The target was a bacterial S-adenosylmethionine decarboxylase proenzyme, with this sequence: MSHALSKHLLVDLYGCPADLLNDVTGLETVMIEAAQRAGATVINSMFHHFSPFGVSGVVVIQESHLTIHTWPEQGFAAVDLFTCGTQTKPRRALIHLKRALQSTRVEVRQFRRGQGDASPAKTGSSRNFGG

The starting antibody Fv, numbered sequentially along each chain, was: VH: EVQLQQSGAELVKPGASVKLSCTASGFSIAKSYMHWVKQRPEQGLEWIGRIQPGYGKTKYDPKFQGKATITADTSSNTAYLQLSSLTSEDTAVYYCARMALKNYWGQGTTLTVSS VL: DIVLTQSQKFMSTSVGDRVSVTCKASQNVYIRLAWYQQKPGQSPKALIYSADLRFSGVPDRFTGSGSGTDFTLTISNVQSEDLAEYFCQQVQSSVRTFGGGTKLEIK

A model of the two together, with the target as the first chain:
């Protein structure tokens, strides 16, 4: 069975109330809770409030990290759930974030990263977003 | 430790104005929405409005337009509720609160409007 | 304004019982409903947000349920310290509103 080194979920949360997306200490708590529900071990976190609106933050977990950036006036949050290994359950983090931030629409794109060694002269179906 | 400390009880005459205060510790009001809520005896809780002190923007329940003015001073970390043209209907306990992913309430300020 | 109706103004129960407090919204509020507890002589305390998520430190005997227009706060294994008035609050509208409250007596 072939496994990538990591799984990366890009999560777009729409329709979130502005006061929830502007609460820097609350967002830190909710993001740490999301990591814990995914079965991750939290190492550290750093969250920053942009006056008057917006929060950016990261939760470093033993396996990787989770990040968020919010646009309270737009009701929008962009979340990265980046996990390594097979023991974490990132969908549990997503479910918690959707409910806690009261999102009305969630869009998710999943990528696998760090796939096998790239041999010289390989022609393949690699997907690039550079062009 | 987060605390919202409200000003003391007020006894005022009809027609006057009053300004109630709410000082936060343990967080910056500049980064929060601060709310005011009215509670009368045998009545429920009535939301008055909110302010985002970092931006200065307010929102009121229409029932309190013209009655209530919410302001804030970020340098003293204090939110204010001013009530004008007081009547007996304004006799109530007034709470300040932070109502987001973290939820904190002040101890309340009793306002009595009596001749 | 979104009207929240708590049809039972008073309820009586006994320690160890299970009790349910209801809240009906005049229009769809999705999951944007919170529950508050106010003990006699105290400020309101938040229990539930997003219809069914507990705030930190709230005992798990308090559970929220519902979506749309019909919501319930259930208190299992009622304790004597649960003597309080319970309010729902909608946060769907920028103009917040509360239910009329339900006073819970413990026999």
């Amino acid at each position: 069975m072939s496994h990538a080194l990591s799984k990366h979920l890009l999560v777009d949360l729409y329709g979130c109330p502005a006061d929830l997306l502007n609460d820097v200490t609350g967002l830190e708590t909710v993001m740490i809770e999301a990591a814990q529900r995914a079965g991750a071990t939290v190492i550290n976190s750093m969250f920053h409030h942009f006056s008057p609106f917006g929060v950016s933050g990261v939760v470093v977990i033993q396996e990787s990290h989770l990040t968020i950036h919010t646009w309270p006036e737009q009701g929008f949050a962009a979340v990265d759930l980046f996990t390594c290994g097979t023991q974490t359950k990132p969908r549990r983090a997503l479910i918690h974030l959707k409910r806690a931030l009261q999102s009305t629409r969630v869009e998710v794109r999943q990528f696998r990263r760090g796939q096998g060694d790239a041999s010289p002269a390989k022609t393949g179906s690699s997907r690039n977003f550079g062009g | 430790e987060v605390q919202l400390q409200q000003s003391g009880a007020e006894l005022v005459k009809p027609g006057a104005s009053v300004k109630l205060s709410c000082t936060a510790s343990g967080f910056s009001i500049a980064k929060s929405y601060m709310h005011w809520v009215k509670q009368r005896p045998e009545q429920g809780l009535e939301w008055i409005g909110r302010i985002q002190p970092g931006y200065g923007k307010t929102k009121y329940d229409p029932k309190f337009q013209g009655k209530a003015t919410i302001t804030a001073d970020t340098s003293s970390n204090t939110a204010y509720l001013q009530l004008s043209s007081l009547t007996s209907e304004d006799t109530a306990v007034y709470y300040c609160a932070r109502m987001a992913l973290k939820n904190y309430w002040g101890q309340g300020t009793t306002l009595t409007v009596s001749s | 304004d979104i009207v929240l109706t708590q049809s039972q103004k008073f309820m009586s129960t006994s320690v160890g019982d299970r009790v349910s407090v209801t809240c009906k919204a005049s229009q769809n509020v999705y999951i944007r409903l919170a529950w508050y507890q106010q003990k006699p002589g105290q400020s309101p305390k938040a229990l539930i947000y997003s219809a069914d998520l507990r705030f930190s430190g709230v005992p798990d005997r308090f559970t929220g349920s519902g979506s749309g227009t019909d919501f319930t706060l259930t208190i299992s294994n009622v304790q004597s310290e649960d003597l309080a008035e319970y309010f729902c609050q909608q946060v769907q509208s920028s103009v917040r509103t509360f239910g009329g409250g339900t006073k819970l007596e413990i026999k």

Every structure and every change in binding described here was predicted by computation, not measured.

Consider first light-chain S50Y, which was predicted to worsen binding greatly. In the starting design, our first incumbent, this CDR-L2 serine lay against the target's Arg99 and hydrogen-bonded to its backbone and to Gln102. The mutant could not be placed reliably on the target. Perhaps a tyrosine ring was too large for a spot where a short side chain made close polar contacts.

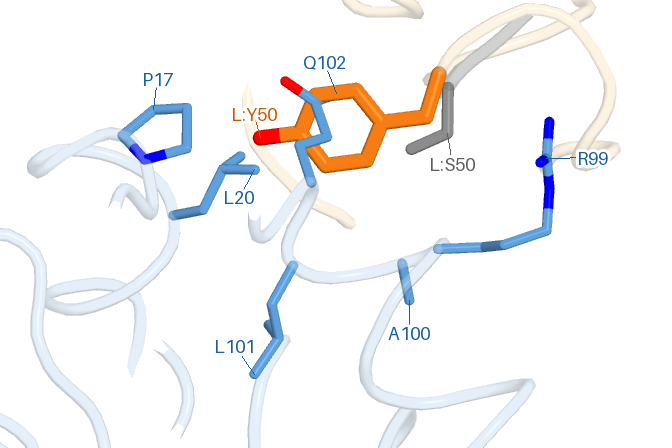
Light-chain S50Y is laid onto the earlier pose, with the old side chain gray, the new one orange, and target residues including Arg99 and Gln102 blue. The close-ups each come from a single predicted structure, whose polar contacts are dashed; the description keeps to bonds found in a majority of the models.

Following light-chain L53F, the modelled complex was far less stable. Leu53, also in CDR-L2, had rested on Arg99 and Ala100 in a target helix. Phenylalanine is hydrophobic too, but its flat, rigid ring may have fitted that surface poorly. No dependable pose emerged to check this.

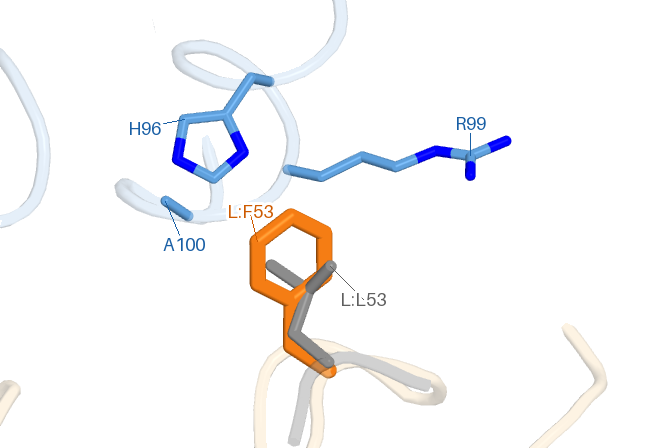
Light-chain L53F is shown beside target His96, Arg99 and Ala100.

Relative to the incumbent, heavy-chain Y33L with light-chain Y49R and L53N probably bound far worse. Heavy-chain Tyr33, in CDR-H1, had covered target Ala18, Asp19 and Phe53, while light-chain Leu53 and the framework residue Tyr49 shared target Ala100. This step removed two rings and made a greasy contact polar. The pose became uncertain, and no mutation could be singled out.

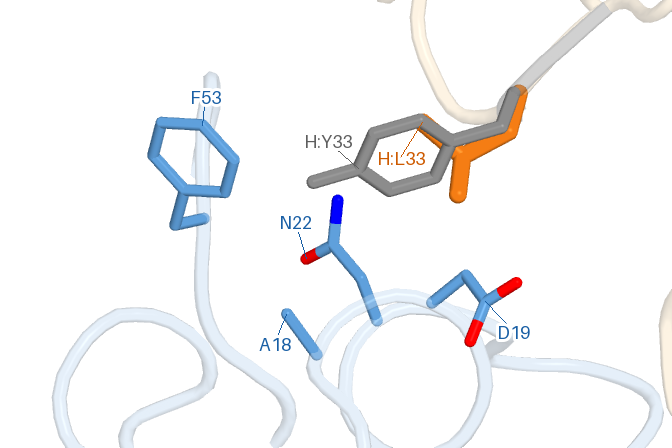
Heavy-chain Y33L is overlaid on the earlier pose near target Ala18, Asp19 and Phe53.

Once light-chain L53W was introduced, the predicted interaction weakened sharply. An even larger ring now replaced the leucine over target Arg99 and Ala100, and again there was no trustworthy pose. Extra hydrophobic area apparently could not stand in for leucine's shape.

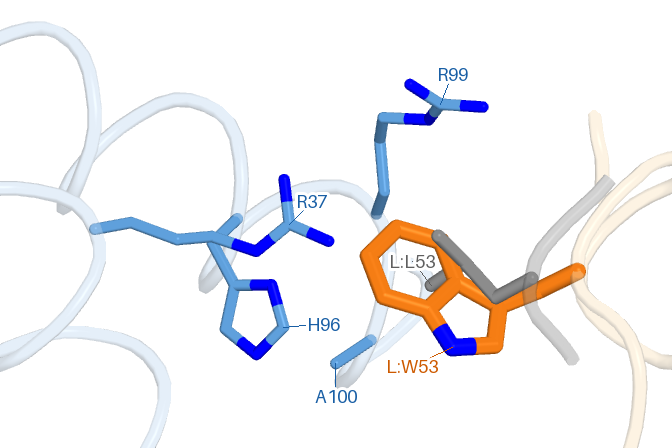
Light-chain L53W appears with target Arg37, His96, Arg99 and Ala100.

The consequence of heavy-chain Y33F was stronger predicted binding, and this variant became the incumbent. The ring stayed on target Ala18 and Asp19, though it lost contact with Phe53. Tyrosine's hydroxyl had made no hydrogen bond to the target, so removing it may have avoided the cost of burying an unpaired polar group.

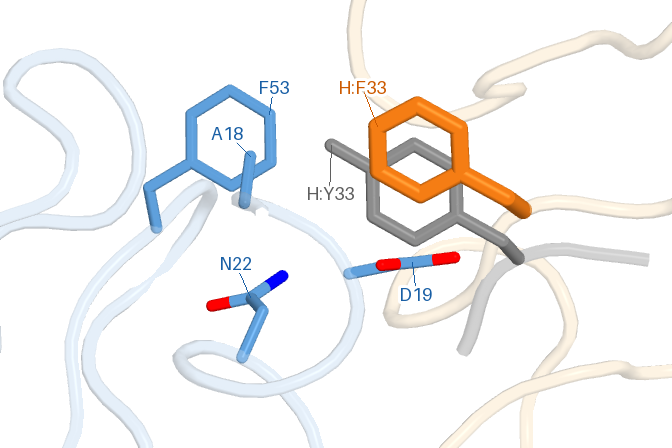
Heavy-chain Y33F is drawn with target Ala18, Asp19, Asn22 and Phe53.

Carrying heavy-chain F33V with light-chain I31V and L53Y, the binder was severely impaired in predicted binding. The valines shortened side chains that had touched target Ala18 and Asp19 on the heavy-chain side, and Arg99 from CDR-L1. Light-chain Leu53, which by now also reached target His96, again gave way to a ring. With no credible pose, lost packing and crowding both remained possible causes.

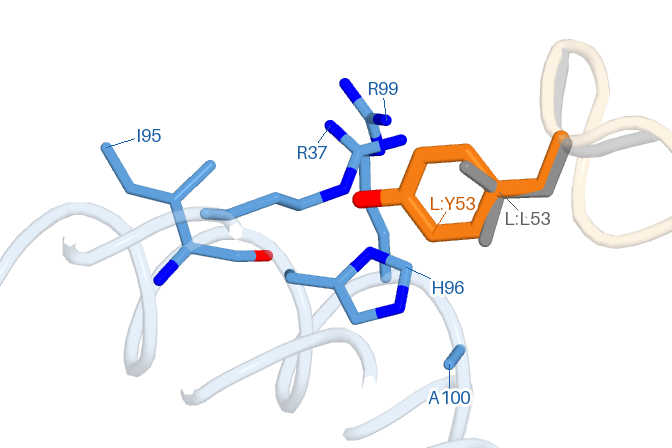
Light-chain L53Y is superimposed on the earlier pose by target His96, Arg99 and Ala100.

Now consider heavy-chain Y55R and R98H with light-chain R96K, which together worsened predicted binding. In CDR-H2, the new Arg55 kept tyrosine's packing on target Pro52 and Phe53, and turned its hydrogen bond with Glu73 into a salt bridge. But heavy-chain His98, in CDR-H3, only grazed target Asp23, and light-chain Lys96, in CDR-L3, made no lasting contact. The arginines they replaced had formed salt bridges to Asp23 and Asp19, respectively, and the new pairing seemingly failed to compensate.

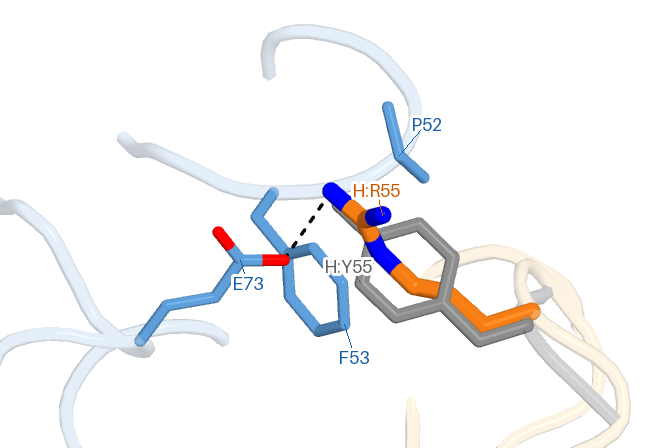
Heavy-chain Y55R is shown with target Pro52, Phe53 and Glu73.

Following heavy-chain F33G and L101D with light-chain S50G, the computed complex was much less stable and had no well-defined pose. Heavy-chain Leu101, in CDR-H3, had nestled among target Leu20, Gly26, Leu27, Val30 and Leu101, and burying aspartate's charge in such a pocket is usually costly. The glycines also removed the ring on target Asp19 and the hydroxyl near Arg99 and Gln102, so any of these mutations could have mattered.

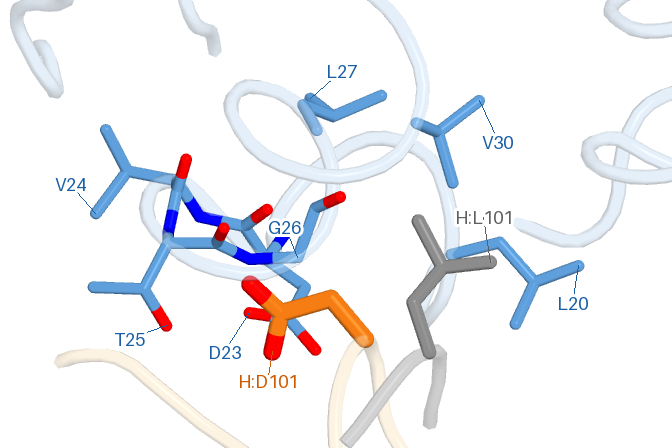
Heavy-chain L101D is placed on the earlier pose among target Leu20, Gly26, Leu27 and Val30.

Relative to the incumbent, heavy-chain Y55R and L101F with light-chain Y49L probably bound much worse. Heavy-chain Arg55 again paired with target Glu73, and heavy-chain Phe101 occupied the pocket, kept its backbone hydrogen bond to Asp23 and also reached target Ala100. Light-chain Leu49, however, only brushed that alanine, where tyrosine had packed.

Elsewhere, heavy-chain Lys102 lost its hydrogen bond to target Thr29, while the heavy chain gained contacts with Asp19 and Phe53. These mixed changes did not readily explain so large a drop, though the bigger ring may have strained the pocket.

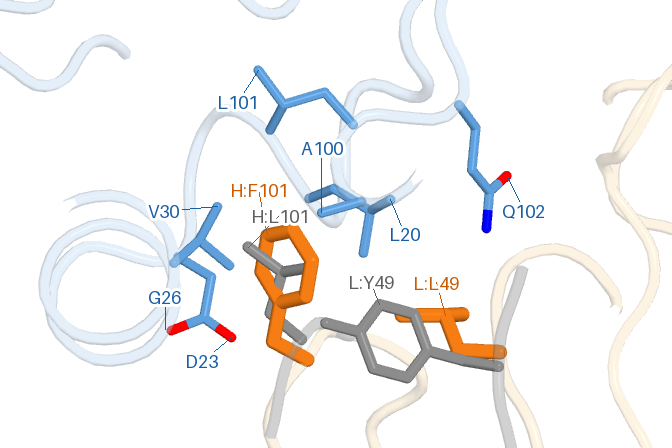
Heavy-chain L101F and light-chain Y49L appear with target Leu20, Val30, Ala100 and Leu101.

Once light-chain Y30H and R96H were introduced, the modelled interaction strengthened, and both were carried forward. Position 30, in CDR-L1, had no stable target contact before or after, and His96 gave up arginine's salt bridge to target Asp19. Meanwhile, light-chain Ser50 and Asp52 gained packing against target Arg99. The loops may have settled more favorably, although neither mutation was tested alone. That salt bridge, at least, appeared dispensable.

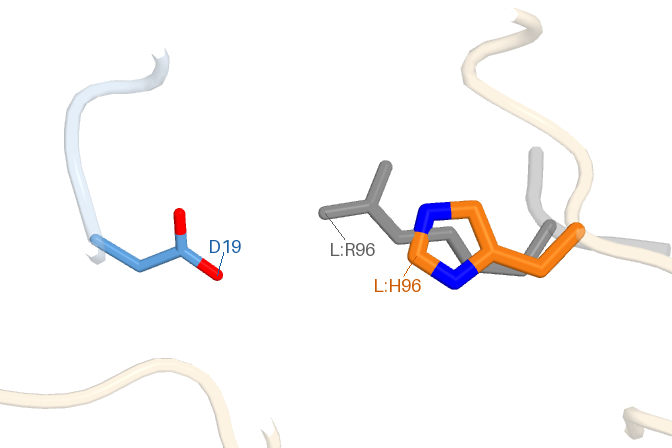
Light-chain R96H is drawn beside target Asp19.

The consequence of light-chain R32G, L53G and S56R was greatly weakened predicted binding, with no reliable pose. Arg32, in CDR-L1, had hydrogen-bonded to the backbone of target Gly15 and Gln102 and lain against Pro17. Glycine could replace neither that reach nor Leu53's packing on the target helix. Ser56 had only skimmed target Thr29 and Glu33, so the truncations were the likelier causes.

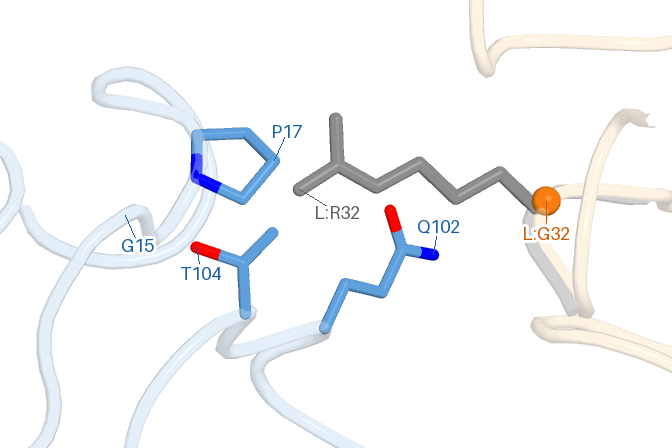
Light-chain R32G is overlaid on the earlier pose near target Gly15, Pro17 and Gln102.

Carrying heavy-chain R98Y with light-chain S50L and L53M, the binder was predicted to be far poorer than the incumbent. Tyrosine could not supply the charge that paired with target Asp23, and leucine lacked serine's hydroxyl for bonding around Arg99 and Gln102. Methionine was a milder substitute on the target helix, but without a secure pose its effect could not be separated.

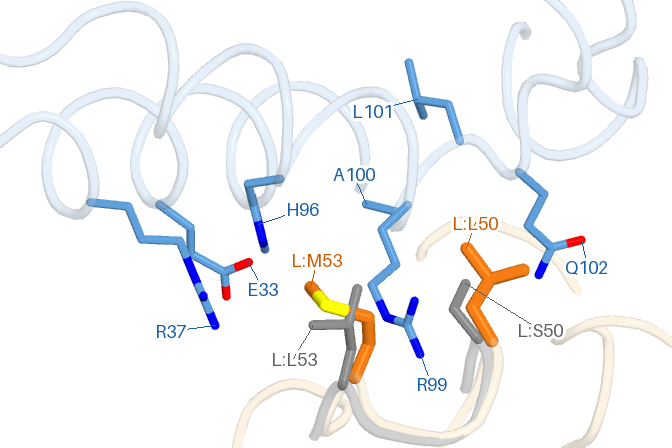
Light-chain S50L and L53M are set on the earlier pose by target His96, Arg99, Ala100 and Gln102.

Consider next heavy-chain A100S with light-chain S50I and V91L, which worsened computed binding dramatically. Heavy-chain Ala100, in CDR-H3, had sat against target Asp23, and light-chain Val91, in CDR-L3, had scarcely reached Gln102. Both grew larger, while light-chain position 50 again lost its small polar side chain. Crowding near target Gln102 was plausible, but the pose was too uncertain to tell.

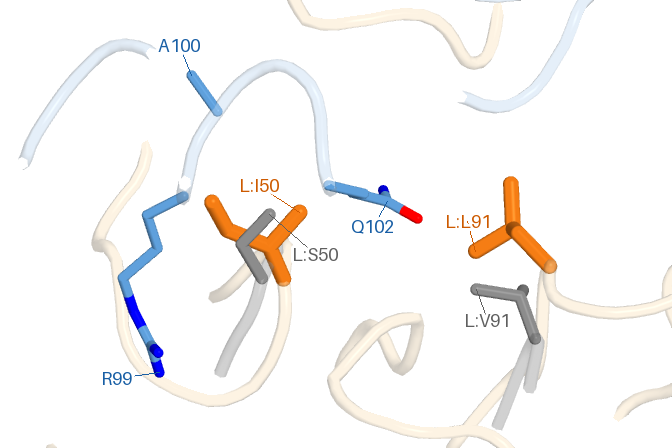
Light-chain S50I and V91L are shown with target Arg99, Ala100 and Gln102.

Following heavy-chain A30R and Q52D with light-chain V91S, the predicted complex was more stable, and all three joined the incumbent. Heavy-chain position 30, in CDR-H1, still had no persistent target contact. Heavy-chain position 52, in CDR-H2, still just grazed target Phe53, as light-chain position 91 did Gln102. The contacts left this gain unexplained; loop shape or longer-range electrostatics may have contributed.

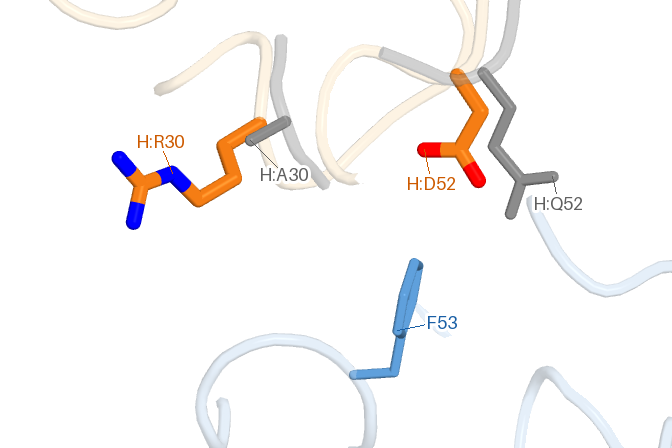
Heavy-chain Q52D and A30R appear with target Phe53.

Relative to the incumbent, heavy-chain D52S probably bound about the same, so Asp52 stayed. Serine lost the faint touch on target Phe53, apparently at no cost. This suggested that the previous gain had not depended on a negative charge here.

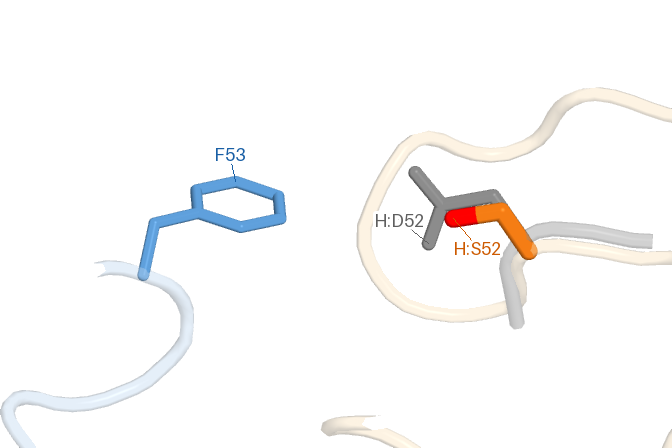
Heavy-chain D52S is drawn near target Phe53.

Once light-chain S91D was introduced, the predicted interaction weakened drastically, and no convincing pose remained. Serine had made only glancing contact with target Gln102, and valine had been accommodated before it. A carboxylate may have been hard to solvate in that space, so even a position with little contact could matter.

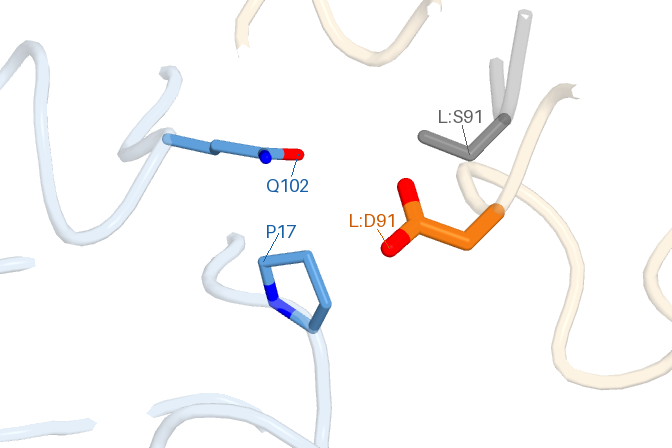
Light-chain S91D is shown beside target Pro17 and Gln102.

The best design overall was therefore the incumbent carrying heavy-chain A30R, Y33F and Q52D with light-chain Y30H, V91S and R96H. It had a confidently modelled interface and was predicted to bind far better than the start.

Its sequence was: VH: EVQLQQSGAELVKPGASVKLSCTASGFSIRKSFMHWVKQRPEQGLEWIGRIDPGYGKTKYDPKFQGKATITADTSSNTAYLQLSSLTSEDTAVYYCARMALKNYWGQGTTLTVSS VL: DIVLTQSQKFMSTSVGDRVSVTCKASQNVHIRLAWYQQKPGQSPKALIYSADLRFSGVPDRFTGSGSGTDFTLTISNVQSEDLAEYFCQQSQSSVHTFGGGTKLEIK

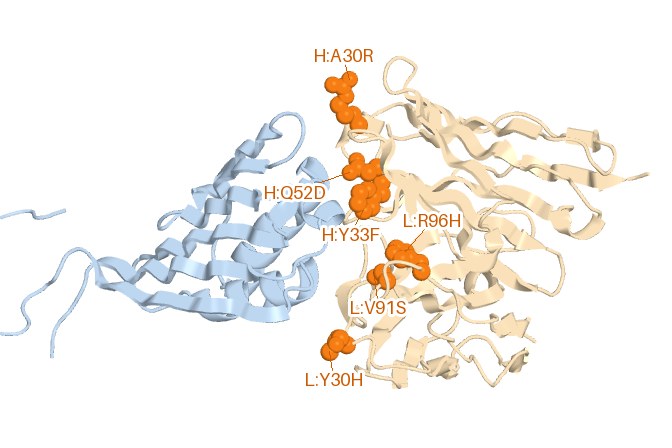
The whole final complex shows the target in pale blue, the binder in pale orange, and side chains that differ from the start as orange spheres.

So what did this target want? On the heavy chain, the predictions favored Leu101 in the hydrophobic pocket around target Leu20, Leu27 and Val30. Beside it, target Asp23 took a salt bridge from Arg98, packing from Ala100, and backbone hydrogen bonds from Leu101 and Lys102. Phenylalanine was preferred to tyrosine at position 33, over target Asp19, while Tyr55 stayed against target Phe53 and Glu73.

On the light chain, the predictions favored a close fit around target Arg99, Ala100 and Gln102. That meant a small polar Ser50, an aliphatic Leu53, and the retained Ile31, Tyr49 and acidic Asp52, with Arg32 reaching the target's backbone. Much of the support for these preferences, on both chains, came from grouped mutations, so individual contributions remained uncertain.

The clearest things to avoid, each tested alone, were tyrosine at light-chain position 50, large rings at light-chain position 53, and aspartate at light-chain position 91. Charging the pocket residue or stripping contact side chains to glycine also accompanied large predicted losses. The predictions favored preserving the central contacts, with gains coming from a trimmed hydroxyl and from mutations around the edges.